# Replacements in an antibody Fv modelled against a lactose PTS EIIB domain

The target was the PTS EIIB type-3 domain of the PTS system lactose-specific EIICB component from *Staphylococcus epidermidis*.

Target sequence: QTNVLVLCAGGGTSGLLANALNKAAEEYEVPVKAAAGGYGAHMDIMKDYQLIILAPQVASNFEDIKQDTDRLGIKLAKTEGAQYIKLTRDGEAALEFVKQQFNN

Starting Fv, numbered sequentially along each chain: VH: QVQLVQSGAEVKKPGASVKVSCKAFGYTFTNQNMHWVRQAPGQGLEWVGWIAPESGFANYAQKFQGRVTMTRDTSISTAYMELSRLRSDDTAVYYCARNEDYYPGLDIWGQGTMVTVSS VL: DIQMTQSPSSVSASVGDRVTIACRASESIYMFPNWYQQRPGKAPQLLIYATDRLQSGVPSRFSGSGSGTDFTLTINSLQPEDFATYYCQQEYNLPYTFGGGTKLEIK

The predicted pose of the binder on its target:
Amino acid sequence: QTNVLVLCAGGGTSGLLANALNKAAEEYEVPVKAAAGGYGAHMDIMKDYQLIILAPQVASNFEDIKQDTDRLGIKLAKTEGAQYIKLTRDGEAALEFVKQQFNN
Amino acid sequence: QVQLVQSGAEVKKPGASVKVSCKAFGYTFTNQNMHWVRQAPGQGLEWVGWIAPESGFANYAQKFQGRVTMTRDTSISTAYMELSRLRSDDTAVYYCARNEDYYPGLDIWGQGTMVTVSS
Amino acid sequence: DIQMTQSPSSVSASVGDRVTIACRASESIYMFPNWYQQRPGKAPQLLIYATDRLQSGVPSRFSGSGSGTDFTLTINSLQPEDFATYYCQQEYNLPYTFGGGTKLEIK
Repeated sequence: QTNVLVLCAGGGTSGLLANALNKAAEEYEVPVKAAAGGYGAHMDIMKDYQLIILAPQVASNFEDIKQDTDRLGIKLAKTEGAQYIKLTRDGEAALEFVKQQFNN
Repeated sequence: QVQLVQSGAEVKKPGASVKVSCKAFGYTFTNQNMHWVRQAPGQGLEWVGWIAPESGFANYAQKFQGRVTMTRDTSISTAYMELSRLRSDDTAVYYCARNEDYYPGLDIWGQGTMVTVSS
Repeated sequence: DIQMTQSPSSVSASVGDRVTIACRASESIYMFPNWYQQRPGKAPQLLIYATDRLQSGVPSRFSGSGSGTDFTLTINSLQPEDFATYYCQQEYNLPYTFGGGTKLEIK
């Protein structure tokens, strides 16, 4: 099972993408489980995930977080504003986005 | 029934501190962030900060940094906001409010705690 | 900080009217405004989140729209219980900020 953590500012918007992922994963029987979190509070739980997705408002923290994710063997992705909105509303696209982070 | 119940009104002098409590009922306290929002009399709403109850991590609006502390006691499902070095312009109703599972929107609010700072 | 500017600051309307309240962000908040209703002496209540998603229990006469910087709350066929103050709020970036409010009064 691939555990995905979505991070945003204040913890208020990451649930939209996490829910889209979980609904699509159930529908398509894909072994993905997503959780939502806020930047800063993630430090205690990030080791439990294989992928962290940064919402646009925290994408500028990519290089800082990458130091920790590289050390822990965690994939890290950032999103752009329009892209993020699309992913929150299209779970199939969100699942494809997740799969692409593991193709290299 | 999901609800947040806050401590009673406080009257303070300038320079003092106040600690407001917010007790959660009807949901798993540690799963959702708690926000604090204040409203000066006749004025709009102002975000003070947020705490993640599981970890205790808190983030404050810059104007309150250094004067506000947000804490919680998970054993009694209670969040706290303490504001120090009070000034007359801190007079406001202080609300706690949660957002469910990191979804947008503060879906449950406490009843508010009036803090009056008078010289 | 992202400023949220609401207009109008007040509006008088009759039961059955259609009312539109506007909110503008000083920079893009994409689709992340929320809308709250506040009755005098009461805490705010969430109406709409993420631009256009109705909170559970909110009547369908409430709707939201917009994107980027310009957002709208619409109330179709006003009811007596809708006379209150309405606030928009951005939840895109910290600090979270609210609009100045729109007071909806009975005509």

All structures and outcomes were computed predictions, and none was measured in an experiment.

## Step 1. VH F57→I

The CDR-H2 replacement VH F57→I ranked far lower than the starting sequence and was dropped. The phenylalanine had rested against target G40 and A41, small residues that plausibly suit a flat ring better than a branched side chain. The isoleucine variant could not be placed reliably on the target, so its contacts could not support that inference.

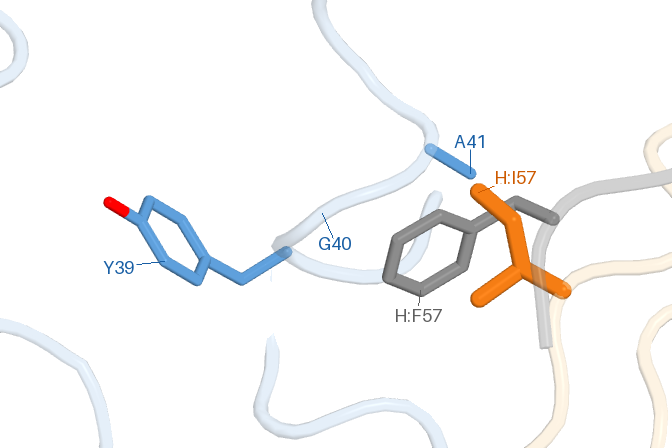
VH F57→I, with the old side chain in gray, the new one in orange and target Y39, G40 and A41 in blue. Only one of the repeated predictions is pictured each time, with dashes for its possible hydrogen bonds; the discussion ignores those that don't recur across predictions.

## Step 2. VL R53→P

VL R53→P, in CDR-L2, ranked about level with the parent sequence, which was retained. Arginine had placed a positive charge near target R89, while proline made no persistent contact with the target. Removing the like charge was apparently insufficient to improve the interface.

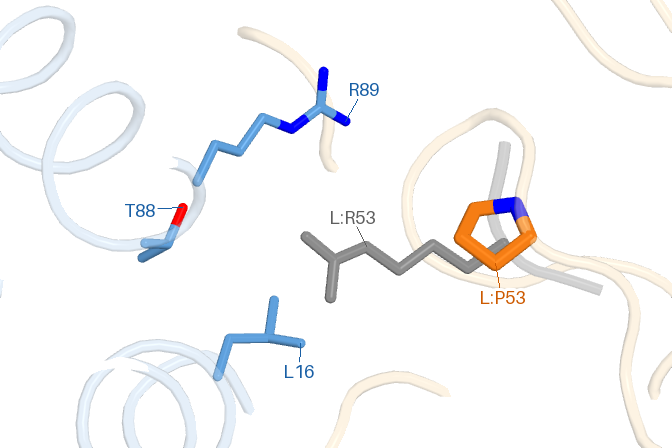
VL R53→P beside target L16, T88 and R89.

## Step 3. VL F32→Y

With VL F32→Y in CDR-L1, the Fv underperformed in silico, and phenylalanine was kept. Tyrosine preserved the packing against target T13 and Y84 and also reached I85, while VH Y102 lost contact with target G11. The contacts did not clearly explain the decline, although burying a hydroxyl among largely nonpolar neighbors may have been costly.

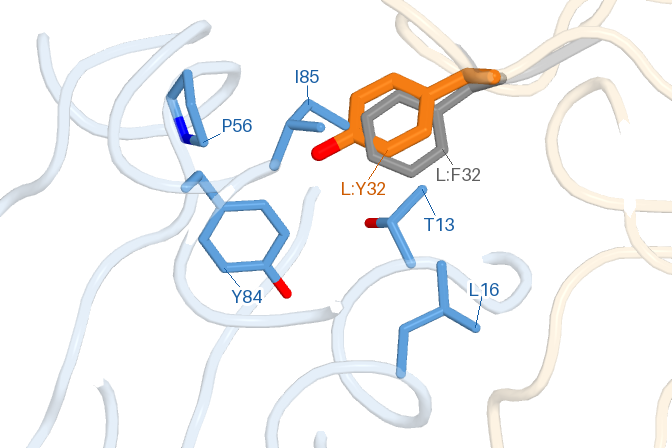
VL F32→Y with target T13, L16, P56, Y84 and I85.

## Step 4. VH N33→Y/VL Y30→W

The pair VH N33→Y/VL Y30→W, in CDR-H1 and CDR-L1, left the ranking essentially unchanged and was not adopted. VH N33 had only grazed target G11, whereas tyrosine covered G10, G11, G37 and G38 and hydrogen-bonded to the G38 backbone. VL W30 added target A82 to the existing contacts with G81 and I85. Losses in CDR-H3, including the bond from VH N99 to the target G11 backbone, may have offset these gains.

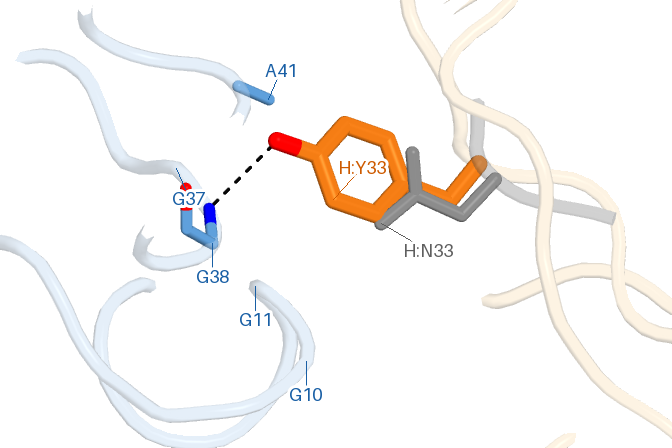
VH N33→Y with target G10, G11, G37, G38 and A41.

## Step 5. VL R53→Y

VL R53→Y outperformed the parent sequence in silico and was carried forward. In place of a like charge near target R89, CDR-L2 now offered a ring that packed against that arginine, and VL M31 also came into contact with it. Aromatic faces pair well with arginine side chains. Since proline had removed the charge without benefit, the added packing was the likelier source of the gain.

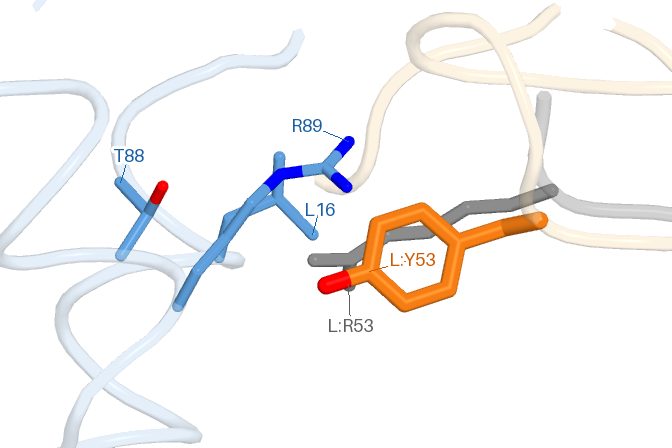
VL R53→Y near target L16, T88 and R89.

## Step 6. VH S55→M/VL A50→W

Combining VH S55→M/VL A50→W, in CDR-H2 and CDR-L2, gave a variant that ranked far lower and was discarded. VH S55 had lightly brushed target A41, and the backbone of VL A50 had hydrogen-bonded to target R89. No dependable arrangement was predicted for the new complex. Either larger side chain might have crowded the interface, but their effects could not be separated.

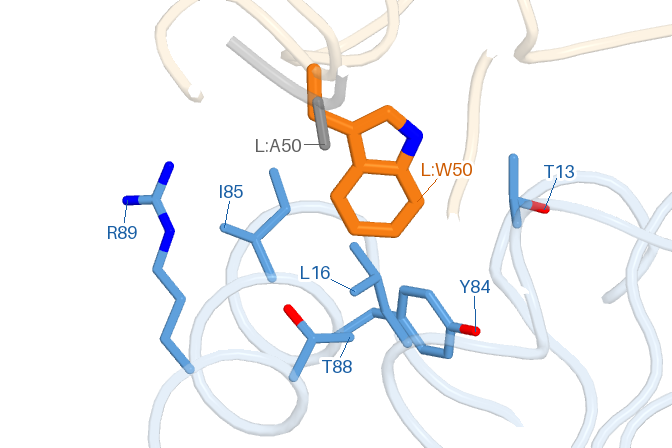
VL A50→W with target T13, L16, Y84, I85, T88 and R89.

## Step 7. VL M31→W

The CDR-L1 variant VL M31→W ranked lower, leaving the parent sequence in place. Methionine had touched both target I85 and R89, but tryptophan reached only I85. Despite new VH contacts, VL Y53 lost its packing against target R89 and VL Y92 its backbone hydrogen bond to target Q57. The rigid indole probably fitted less easily than the flexible methionine.

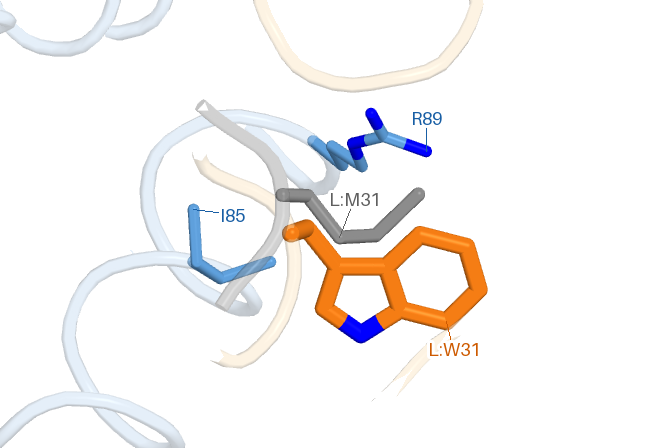
VL M31→W beside target I85 and R89.

## Step 8. VH N33→H/VL Y92→W

Together, VH N33→H/VL Y92→W ranked higher, and both entered the parent sequence. In CDR-H1, histidine hydrogen-bonded to the backbone of target G38, where asparagine had bonded to that of G10. In CDR-L3, tryptophan kept the backbone hydrogen bond to target Q57 and spread its larger ring over P56, Q57 and Y84. VH W50 also gained packing against target G38 and A41, although some CDR-H3 contacts were lost. Either replacement, or both, could have produced the improvement.

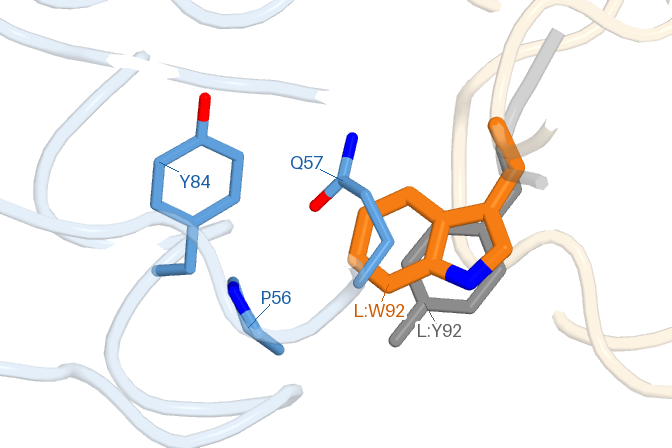
VL Y92→W with target P56, Q57 and Y84.

## Step 9. VH D101→E

In CDR-H3, VH D101→E outperformed the parent sequence in silico and was retained. Aspartate had made no lasting target contact, whereas glutamate formed a hydrogen bond with the backbone of target A36. VH N99 also gained one with the backbone of target G12. Because the charge was unchanged, the reach of an extra methylene group probably accounted for the benefit.

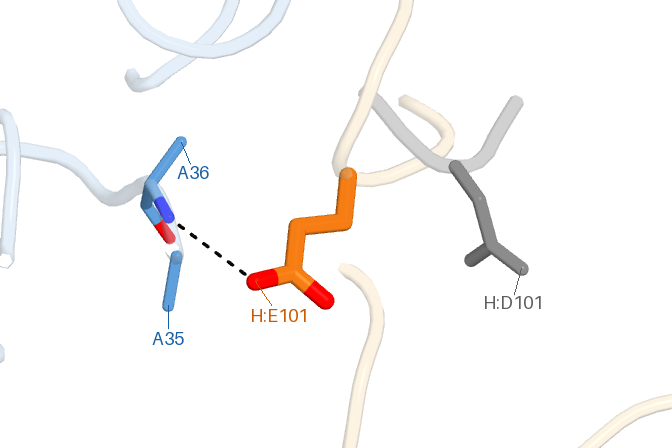
VH D101→E near target A35 and A36.

## Step 10. VH F57→D

VH F57→D underperformed by a wide margin in silico and was rejected. The CDR-H2 ring had covered target G40 and A41, but aspartate scarcely reached A41. Hydrogen bonds from VH H33, N99 and E101 to the target backbone also disappeared. Taken with the isoleucine result, this suggested that an aromatic ring here helped to seat the VH loops.

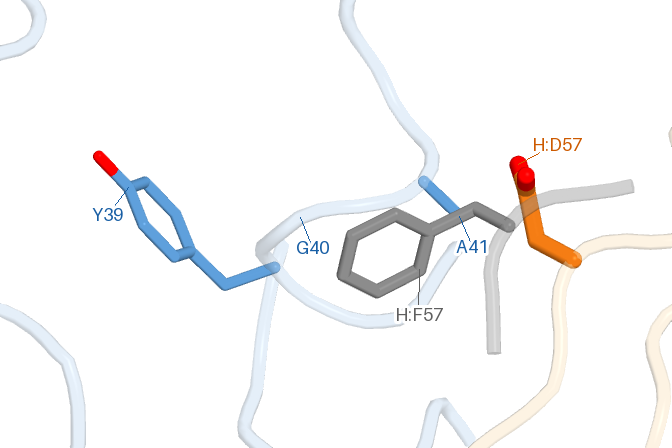
VH F57→D beside target Y39, G40 and A41.

## Step 11. VL W92→L

The Fv ranked lower with VL W92→L, so tryptophan stayed in CDR-L3. Leucine still lay against target Q57 but lost the backbone hydrogen bond to it, along with the contacts to P56 and Y84. VL Y30 picked up target P56, apparently without making up for the broad indole surface.

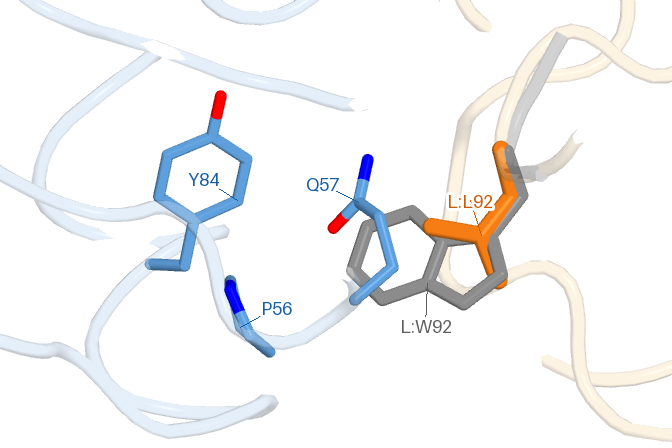
VL W92→L with target P56, Q57 and Y84.

## Step 12. VH P104→I

A far lower ranking followed VH P104→I in CDR-H3, and the replacement was dropped. Proline had fitted against target G12 and L16, while isoleucine met only L16. VH N99, E101 and Y102 lost their hydrogen bonds to the backbone of target G12, A36 and A34, respectively. Proline restricts backbone rotation and may have held the loop in the shape these bonds required.

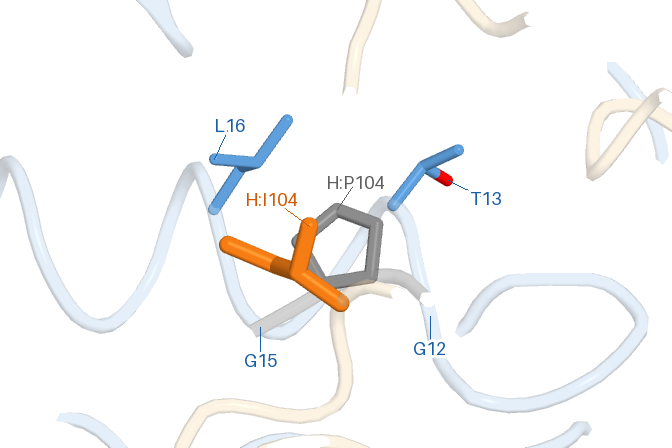
VH P104→I with target G12, T13, G15 and L16.

## Step 13. VL Y30→G

VL Y30→G, in CDR-L1, performed comparably to the parent sequence in silico and was not carried forward. Tyrosine had lain against target G81 and I85, whereas glycine only skimmed I85. VL F32 shifted from target Y84 and I85 to L16 and T88, and VL M31 gained target R89. The tyrosine either contributed little or was compensated for by its neighbors.

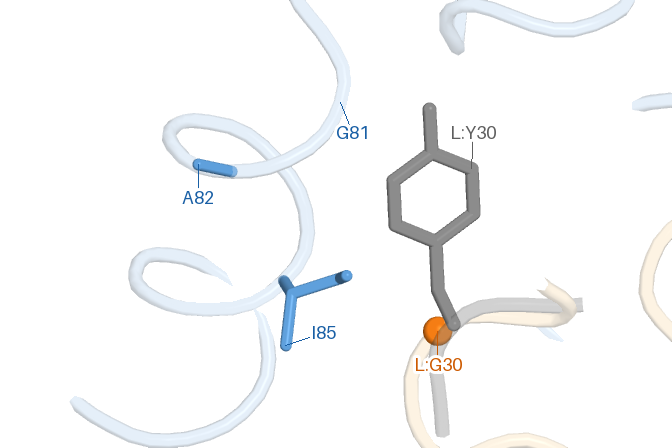
VL Y30→G near target G81, A82 and I85.

## Step 14. VH F57→Y/VL W92→L

The double replacement VH F57→Y/VL W92→L underperformed in silico, and neither change was kept. In CDR-H2, tyrosine preserved the packing against target G40 and A41. In CDR-L3, leucine kept both interactions with target Q57 but gave up P56 and Y84. VH N99 and E101 also lost their bonds to the target backbone. Leucine alone had already ranked lower, so the decline could not be assigned to tyrosine.

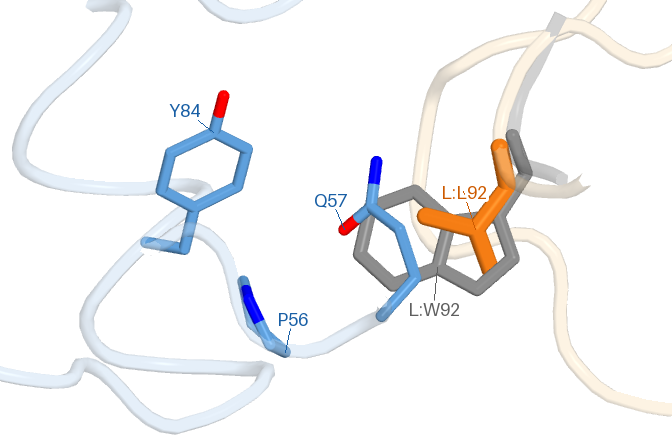
VL W92→L beside target P56, Q57 and Y84.

## Step 15. VL Y53→N

VL Y53→N ranked lower than the parent sequence and was set aside. Tyrosine had contacted target L16 and R89, but asparagine held no stable contact. CDR-L2 also lost the VL A50 backbone hydrogen bond and the VL D52 salt bridge, both to target R89. As with proline, a neutral residue lacking an aromatic ring appeared insufficient here.

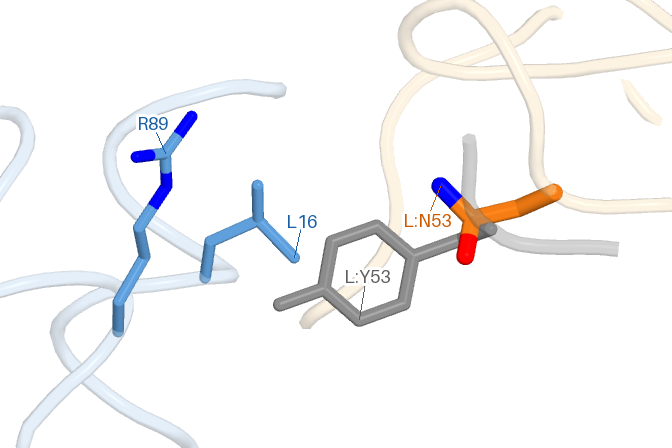
VL Y53→N with target L16 and R89.

## Resulting design and predicted preferences

The best design overall carried VH N33→H/VH D101→E/VL R53→Y/VL Y92→W. It ranked far higher than the starting Fv, and its interface was predicted with confidence.

Final Fv: VH: QVQLVQSGAEVKKPGASVKVSCKAFGYTFTNQHMHWVRQAPGQGLEWVGWIAPESGFANYAQKFQGRVTMTRDTSISTAYMELSRLRSDDTAVYYCARNEEYYPGLDIWGQGTMVTVSS VL: DIQMTQSPSSVSASVGDRVTIACRASESIYMFPNWYQQRPGKAPQLLIYATDYLQSGVPSRFSGSGSGTDFTLTINSLQPEDFATYYCQQEWNLPYTFGGGTKLEIK

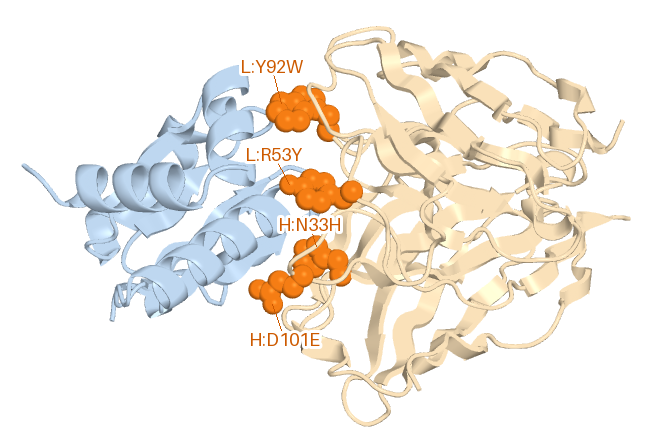
The whole final complex, with the target in pale blue, the Fv in pale orange and side chains differing from the start as orange spheres.

The predictions favored aromatic side chains at three positions: phenylalanine at VH 57 over target G40 and A41, tyrosine at VL 53 against target L16 and R89, and tryptophan at VL 92 across target P56, Q57 and Y84. Along the target's glycine- and alanine-rich surface, they favored hydrogen bonds to backbone, with glutamate at VH 101 apparently supplying reach and proline at VH 104 the loop shape. VH H33 fitted this pattern, although its contribution was never isolated.

The models disfavored isoleucine or aspartate at VH 57, isoleucine at VH 104, leucine at VL 92 and asparagine at VL 53. Added bulk also fared poorly as tryptophan at VL 31, tyrosine at VL 32, or methionine at VH 55 paired with tryptophan at VL 50. VL 30, by contrast, tolerated the loss of its ring. Predicted binding was best served by well-placed aromatic packing that left the hydrogen bonds to the target backbone intact.